Student: A tyrosine sits at the far end of a helix on our target, the peptidase A2 domain-containing protein from Cylindrotheca closterium. How does the minibinder meet it?

The target sequence is MSTPVLHIRIQEKLGTPKCKTIRALLDSGTSSTILDLRHAKKLRVKRASTTSWATAAGTFETSQRAKVCMQLPQLSESLTIDTDVHLAKSISPRYDMIIGRDLMRELGIKMDFEYDMIEYQNLSIPMTDINELDALNDLQFITGIKEPKSTAEAVERVSKILDAKYAPVL

The starting binder is MSEGERPMYLFNIPNAPDSVDLDVFEKGLEKLGEKYGRPPRVKRLAPNAFRMFLKDGSILDVVIRFKQ

Predicted starting complex, target first:
Amino acid sequence: MSTPVLHIRIQEKLGTPKCKTIRALLDSGTSSTILDLRHAKKLRVKRASTTSWATAAGTFETSQRAKVCMQLPQLSESLTIDTDVHLAKSISPRYDMIIGRDLMRELGIKMDFEYDMIEYQNLSIPMTDINELDALNDLQFITGIKEPKSTAEAVERVSKILDAKYAPVL
Amino acid sequence: MSEGERPMYLFNIPNAPDSVDLDVFEKGLEKLGEKYGRPPRVKRLAPNAFRMFLKDGSILDVVIRFKQ
């Protein structure tokens, strides 16, 4: 089954350029966004009321929060977000963050389970198996705005992207 | 930075008319995969989403969205 996962880049320390890529599960069943505490080692951590969360990735308790700066290159190459997250120990071996309804609402992220897509503005991002994501480190984005008139035209558009990418080296 | 040696590209094709045949489209991508790809060449992730595995190790995801 396809899973709604985004790759995000998060600053290791606020206001510094060093980032790491982490995996975030989108979970509309969770009201707030939760980051694994292991990614907050250099962040300014604040105490918060102890809260228990039952999420798609498991059950967690949080008693700390932190401000984070993150980029979502799958949604936009320039999108940078400052937000406040809850911190939990050992969220999952597969996920570093649970993106809840707070952040999904703020960003306007939608999930389409009829077609297994994550939707943002005019973009659709396929849901995928987390194990296939293990082979990918970075995401580059190519937008297609024009509608095709036929199957052959749709194939031709992909051919043009590949021709442009490989023309001098193929 | 040679980390991330496998970039992933996302190409979204919007507002496709009902005449676009996804099975025929997939076969077209498989033919392109013979020229530009390496095994498994093309994997269908969802009814309207396809992953192409390219010779340089990169990935091209293609999504077709139908007109509503």
């Amino acid at each position: 089954m396809s899973t709604p996962v985004l790759h995000i880049r998060i600053q290791e320390k606020l206001g510094t350029p060093k980032c790491k890529t982490i995996r975030a599960l989108l979970d509309s069943g969770t009201s707030s966004t939760i980051l694994d505490l292991r990614h907050a080692k250099k962040l300014r951590v604040k105490r918060a009321s102890t809260t228990s969360w039952a999420t798609a990735a498991g059950t967690f308790e949080t008693s700390q929060r932190a401000k984070v700066c993150m980029q979502l290159p799958q949604l936009s190459e320039s999108l940078t977000i400052d937000t406040d997250v809850h911190l939990a120990k050992s969220i999952s071996p597969r996920y570093d963050m649970i993106i809840g309804r707070d952040l999904m609402r703020e960003l306007g992220i939608k999930m389409d389970f009829e077609y297994d897509m994550i939707e943002y503005q005019n973009l659709s991002i396929p849901m995928t198996d987390i194990n296939e994501l293990d082979a990918l480190n970075d995401l580059q984005f190519i937008t297609g705005i024009k509608e095709p008139k036929s199957t052959a035209e749709a194939v031709e558009r992909v051919s043009k992207i590949l021709d442009a990418k490989y023309a001098p080296v193929l | 930075m040679s980390e991330g040696e496998r970039p992933m590209y996302l190409f979204n094709i919007p507002n496709a008319p009902d005449s676009v045949d996804l099975d025929v489209f997939e076969k077209g991508l498989e033919k392109l995969g013979e020229k530009y790809g390496r095994p498994p060449r093309v994997k269908r992730l969802a009814p309207n989403a396809f992953r192409m595995f390219l010779k340089d190790g990169s990935i091209l995801d293609v999504v077709i969205r139908f007109k509503q």

Tutor: That is target Y166, touched by binder Y36, L54 and D56. The binder's helix lies against the target's, and its first strand pairs with the target strand around Q140. All structures and outcomes here are computational predictions, and no effect on binding has been measured experimentally.

Student: What does F11->L do in the binder's first strand?

Tutor: The rank is about unchanged. Phenylalanine spans target I142, T143, G144, R157, V158 and I161, while leucine keeps only I142 and I161. The ring seems dispensable, but the start remains the working design.

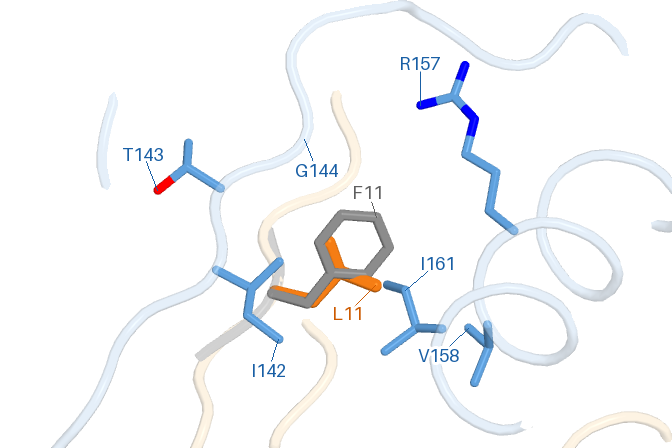
F11->L near target I142, V158 and I161, with the old side chain gray, the new one orange and target residues blue. In every panel, a dashed line is a polar contact in that particular model; the text follows the consensus of the predictions, so the two can differ.

Student: And E3->F/L32->F?

Tutor: It ranks far worse, with no reliable pose. Loop residue E3 has no steady contact, whereas helical L32 nestles against target V155, V158, S159 and L162. A ring may crowd that spot, though either replacement could be responsible.

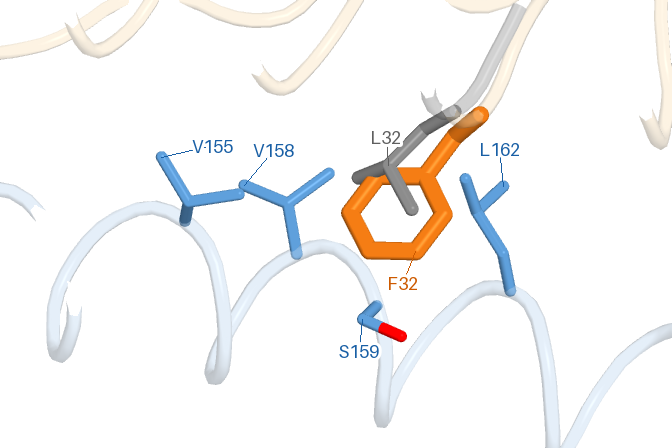
L32->F overlaid on the earlier pose, beside target V155, V158, S159 and L162.

Student: What about L32->Y alone?

Tutor: This is predicted to impair binding severely, and the placement is again uncertain. Both aromatic variants fit the idea that the target helix has room here for leucine but not a rigid ring.

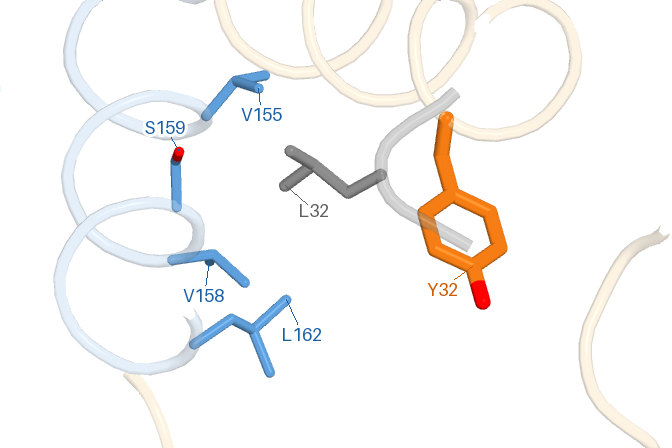
L32->Y superimposed on the earlier pose, with target V155, V158, S159 and L162.

Student: How does F25->I/R51->A fare?

Tutor: Far lower in rank, without a dependable pose. The binder gives up a helix ring covering target A154, V155 and V158, and a third-strand salt bridge to target E132. Either loss could matter.

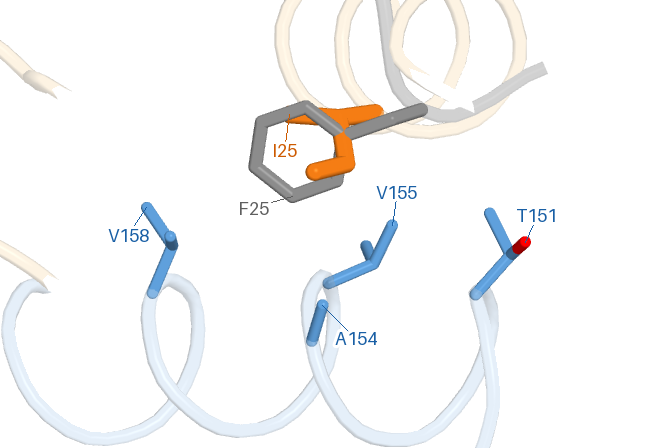
F25->I placed on the earlier pose, near target A154, V155 and V158.

Student: What happens with V24->E in the binder's helix?

Tutor: It ranks about level. Both side chains touch target T151, suggesting an exposed edge that tolerates charge. The working design stands.

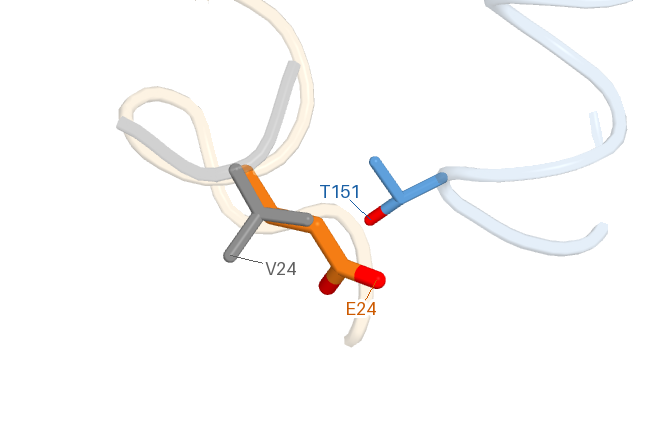
V24->E beside target T151.

Student: And M8->Q/F11->L?

Tutor: The modelled interface improves, so both enter the working design. In the loop before the first strand, Q8 loses methionine's packing on target L136 and L139 but retains a backbone hydrogen bond to Q140. Binder P7 now touches target L139, and L11 meets I142, I145, V158 and I161. F11->L alone is neutral, so the gain may come from Q8 or the combination.

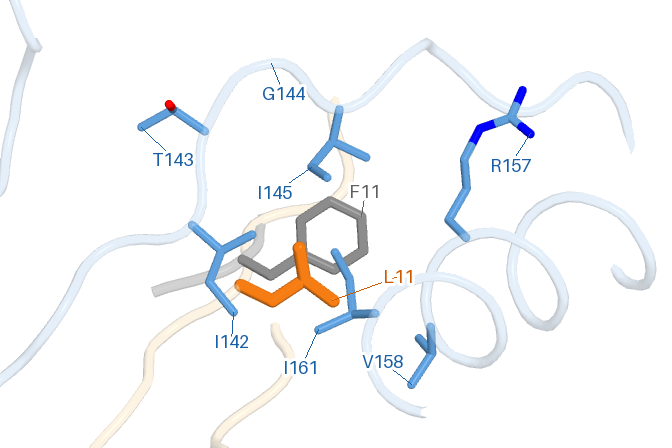
F11->L among target I142, I145, V158 and I161.

Student: What about N12->L/A49->V?

Tutor: The rank hardly moves, and neither is kept. In the first strand, L12 trades asparagine's hydrogen bond to the target S124 backbone for packing on P73 and Q74. Third-strand V49 touches target S124, where alanine grazes M117. Binder R65 loses its salt bridge to target E119, so gains and losses may cancel.

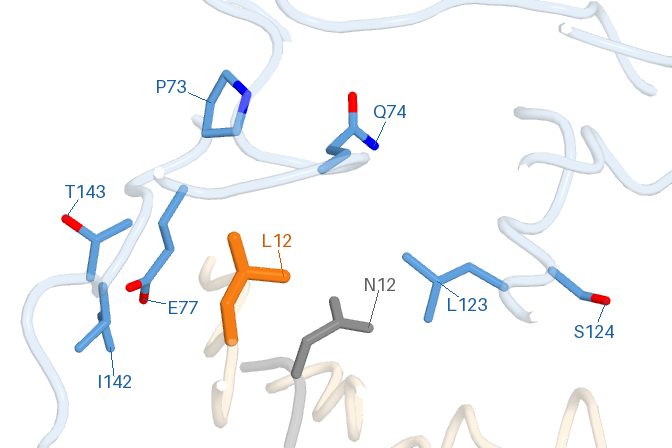
N12->L near target P73, Q74 and S124.

Student: What comes of Y36->Q/L54->R?

Tutor: It ranks worse. On the binder's helix, Y36 rests against target L162, D163 and Y166 and hydrogen-bonds to D163; glutamine makes no lasting contact. Third-strand R54 still touches target L162 and Y166, adding a hydrogen bond to the A164 backbone. Lost ring packing or charge beside a greasy patch could each be costly.

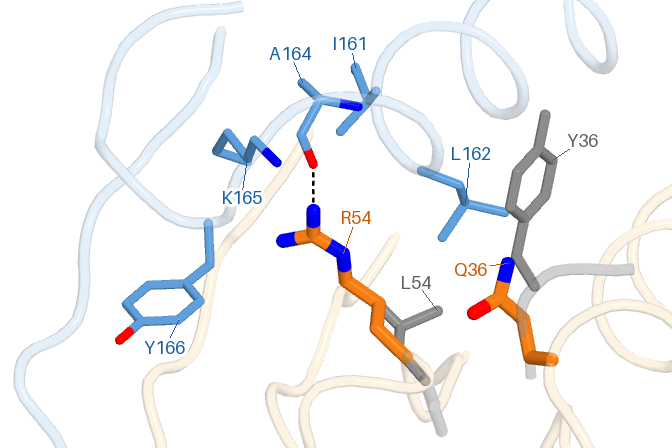
Y36->Q/L54->R near target L162, A164 and Y166, with the old binder laid onto the new pose.

Student: And V24->E on the current working design?

Tutor: Again there is no real change in rank. Glutamate simply takes over valine's contact with target T151, and is not adopted.

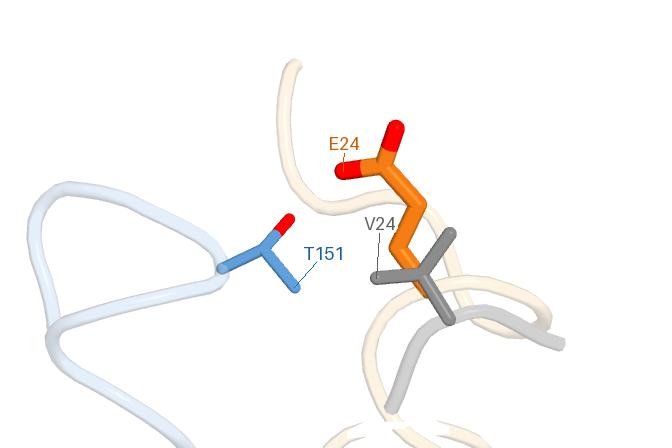
V24->E next to target T151.

Student: How about P14->I/V24->E?

Tutor: This is expected to enhance affinity, and both are carried forward. E24 still touches target T151 and is neutral alone, which points to I14. That first-strand position moves from target I145 and E147 to P148, and the pose shifts, with binder P7 gaining a backbone hydrogen bond to target N137. Removing proline's backbone constraint may let the strand settle differently.

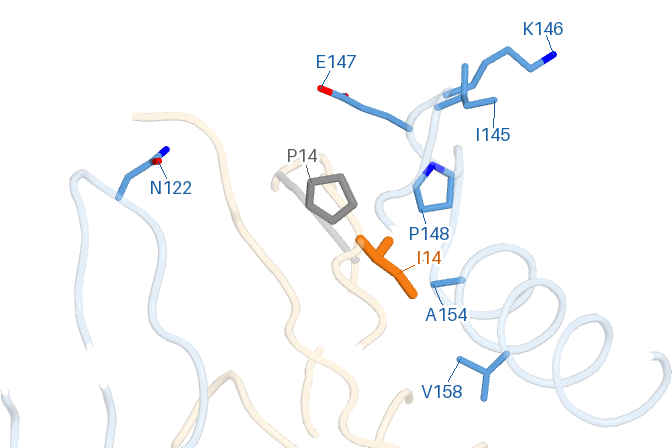
P14->I near target I145, E147 and P148.

Student: Then what does P47->L do?

Tutor: The modelled interface deteriorates sharply. This loop proline leans on target Y115, while leucine finds no stable partner, and neighboring A46 loses target M117. Proline probably shapes the turn that presents both contacts.

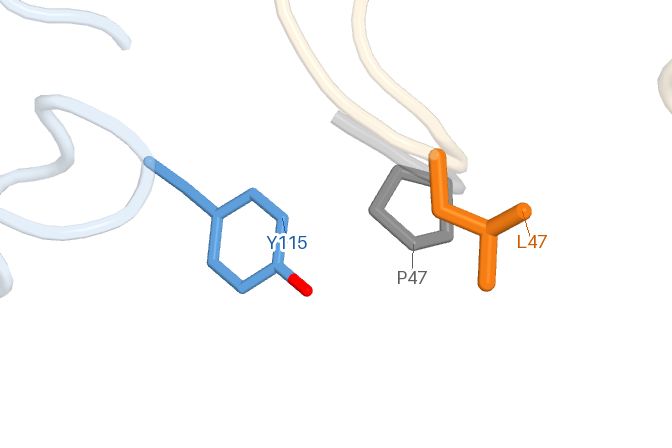
P47->L beside target Y115.

Student: And V63->M in the fourth strand?

Tutor: It ranks much lower. Valine sits against target P126, whereas methionine only brushes S124 and P126. A short, branched side chain suits a strand and probably fits this close approach better than a long, flexible one.

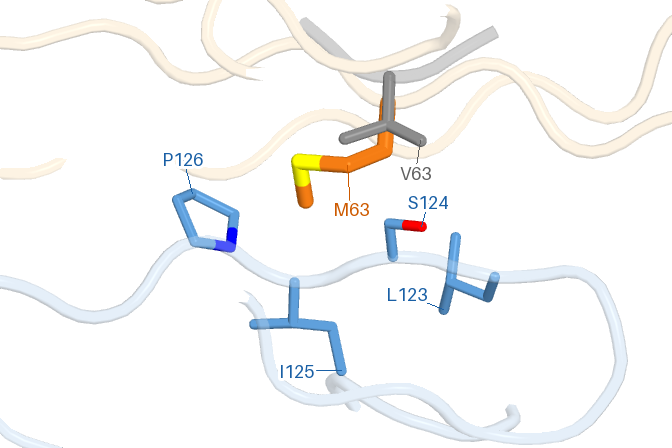
V63->M near target S124 and P126.

Student: What about L54->R/R65->Y?

Tutor: That ranks far worse. R54 keeps target L162 but loses leucine's contacts with K165 and Y166. Fourth-strand Y65 gives up arginine's packing on target N122 and L123, and the pose shifts. Both trials with R54 rank lower, but neither isolates it.

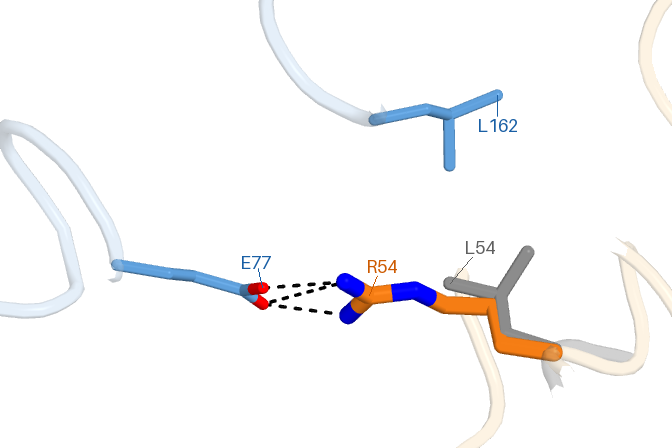
L54->R with target E77 and L162, the old binder overlaid on the new pose.

Student: And N12->L by itself?

Tutor: It is predicted to improve binding and joins the working design. Asparagine now touches only target I161, while leucine reaches I142, I145, V158 and I161, the hydrophobic cluster that L11 occupies before the P14->I/V24->E shift. Position 12 faces elsewhere in the trial with A49->V, which may explain the different outcome.

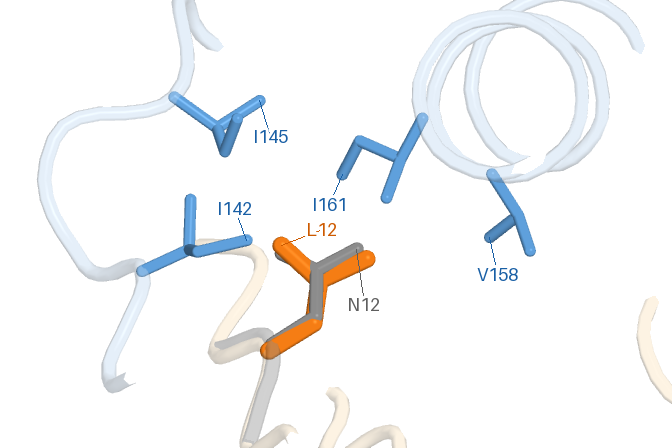
N12->L among target I142, I145, V158 and I161.

Student: What does D21->L change?

Tutor: Little in rank, so aspartate stays. This loop position hydrogen-bonds to target T151 through its backbone, which either residue can do.

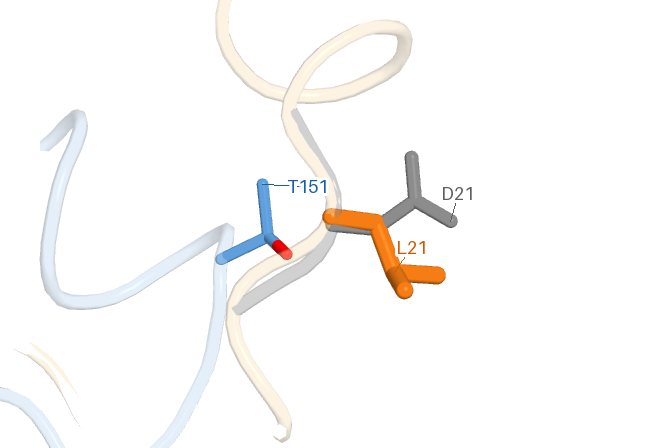
D21->L alongside target T151.

Student: How does L12->I/Y36->F compare?

Tutor: It ranks about equal and is not kept. I12 retains target I145, V158 and I161 but loses I142. F36 keeps target L162 and D163, swaps Y166 for L170, and lacks the hydroxyl that bonds to D163. That bond appears optional, at least in this pairing.

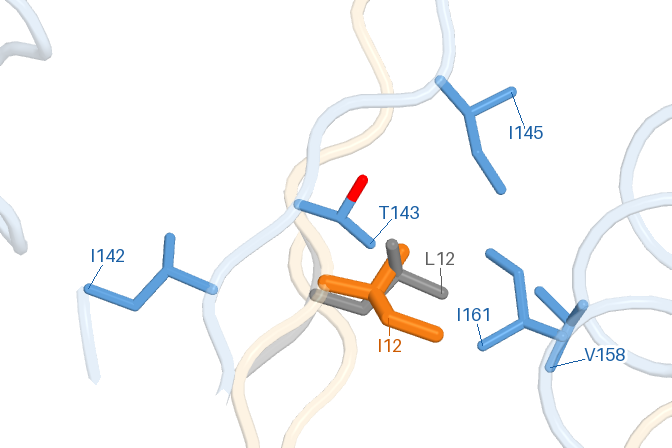
L12->I near target I142, I145, V158 and I161.

Student: And A49->L?

Tutor: This is expected to reduce affinity greatly. Leucine keeps alanine's contact with target M117 and adds P126, so the local contacts do not explain the drop. Binder Y9 loses its backbone bond to target D138, hinting that the bulk disturbs the fit elsewhere.

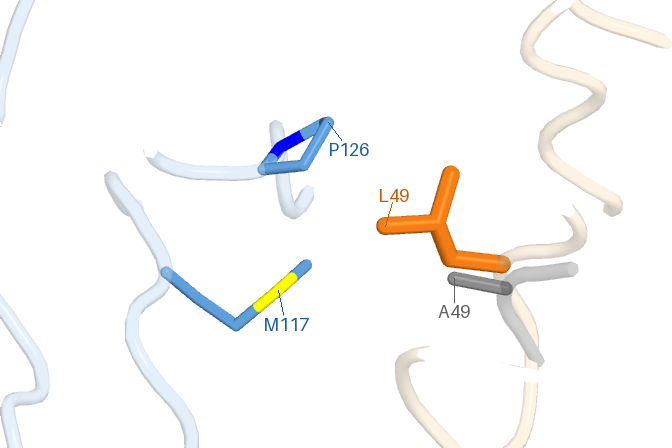
A49->L beside target M117 and P126.

Student: Which design comes out best overall?

Tutor: The one carrying M8->Q/F11->L/N12->L/P14->I/V24->E. It ranks far better than the start, with a confidently predicted interface.

Its sequence is MSEGERPQYLLLIINAPDSVDLDEFEKGLEKLGEKYGRPPRVKRLAPNAFRMFLKDGSILDVVIRFKQ

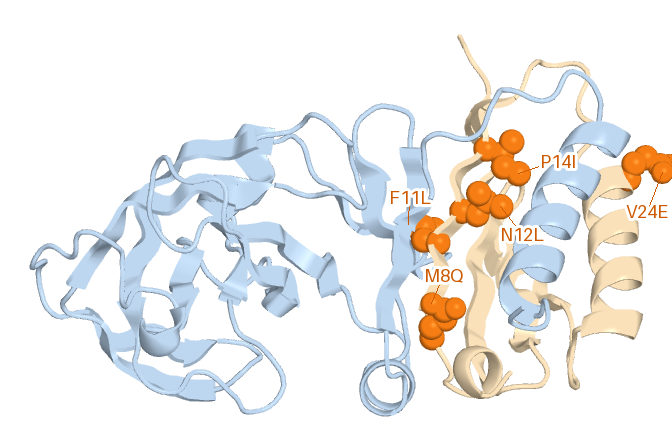
The final complex, with the target pale blue, the binder pale orange and side chains that differ from the start as orange spheres.

Student: So what does this target want from a binder?

Tutor: The predictions favor a strand whose backbone pairs with target D138, Q140 and I142, here through binder Y9, L11 and I13. They favor isoleucine over proline at binder position 14 and, in the resulting pose, leucine or isoleucine at 12 for the cluster around target I161.

Along the target helix from A154 to Y166, they favor hydrophobic cover: leucine at binder position 32 and, on less direct evidence, F25, L54 and a ring at 36. Near target Y115, M117 and P126, they favor compact binder residues P47, A49 and V63. Binder positions 21 and 24 tolerate either charged or nonpolar side chains. The things to avoid are rings at 32, longer side chains at 47, 49 and 63, and possibly arginine at 54.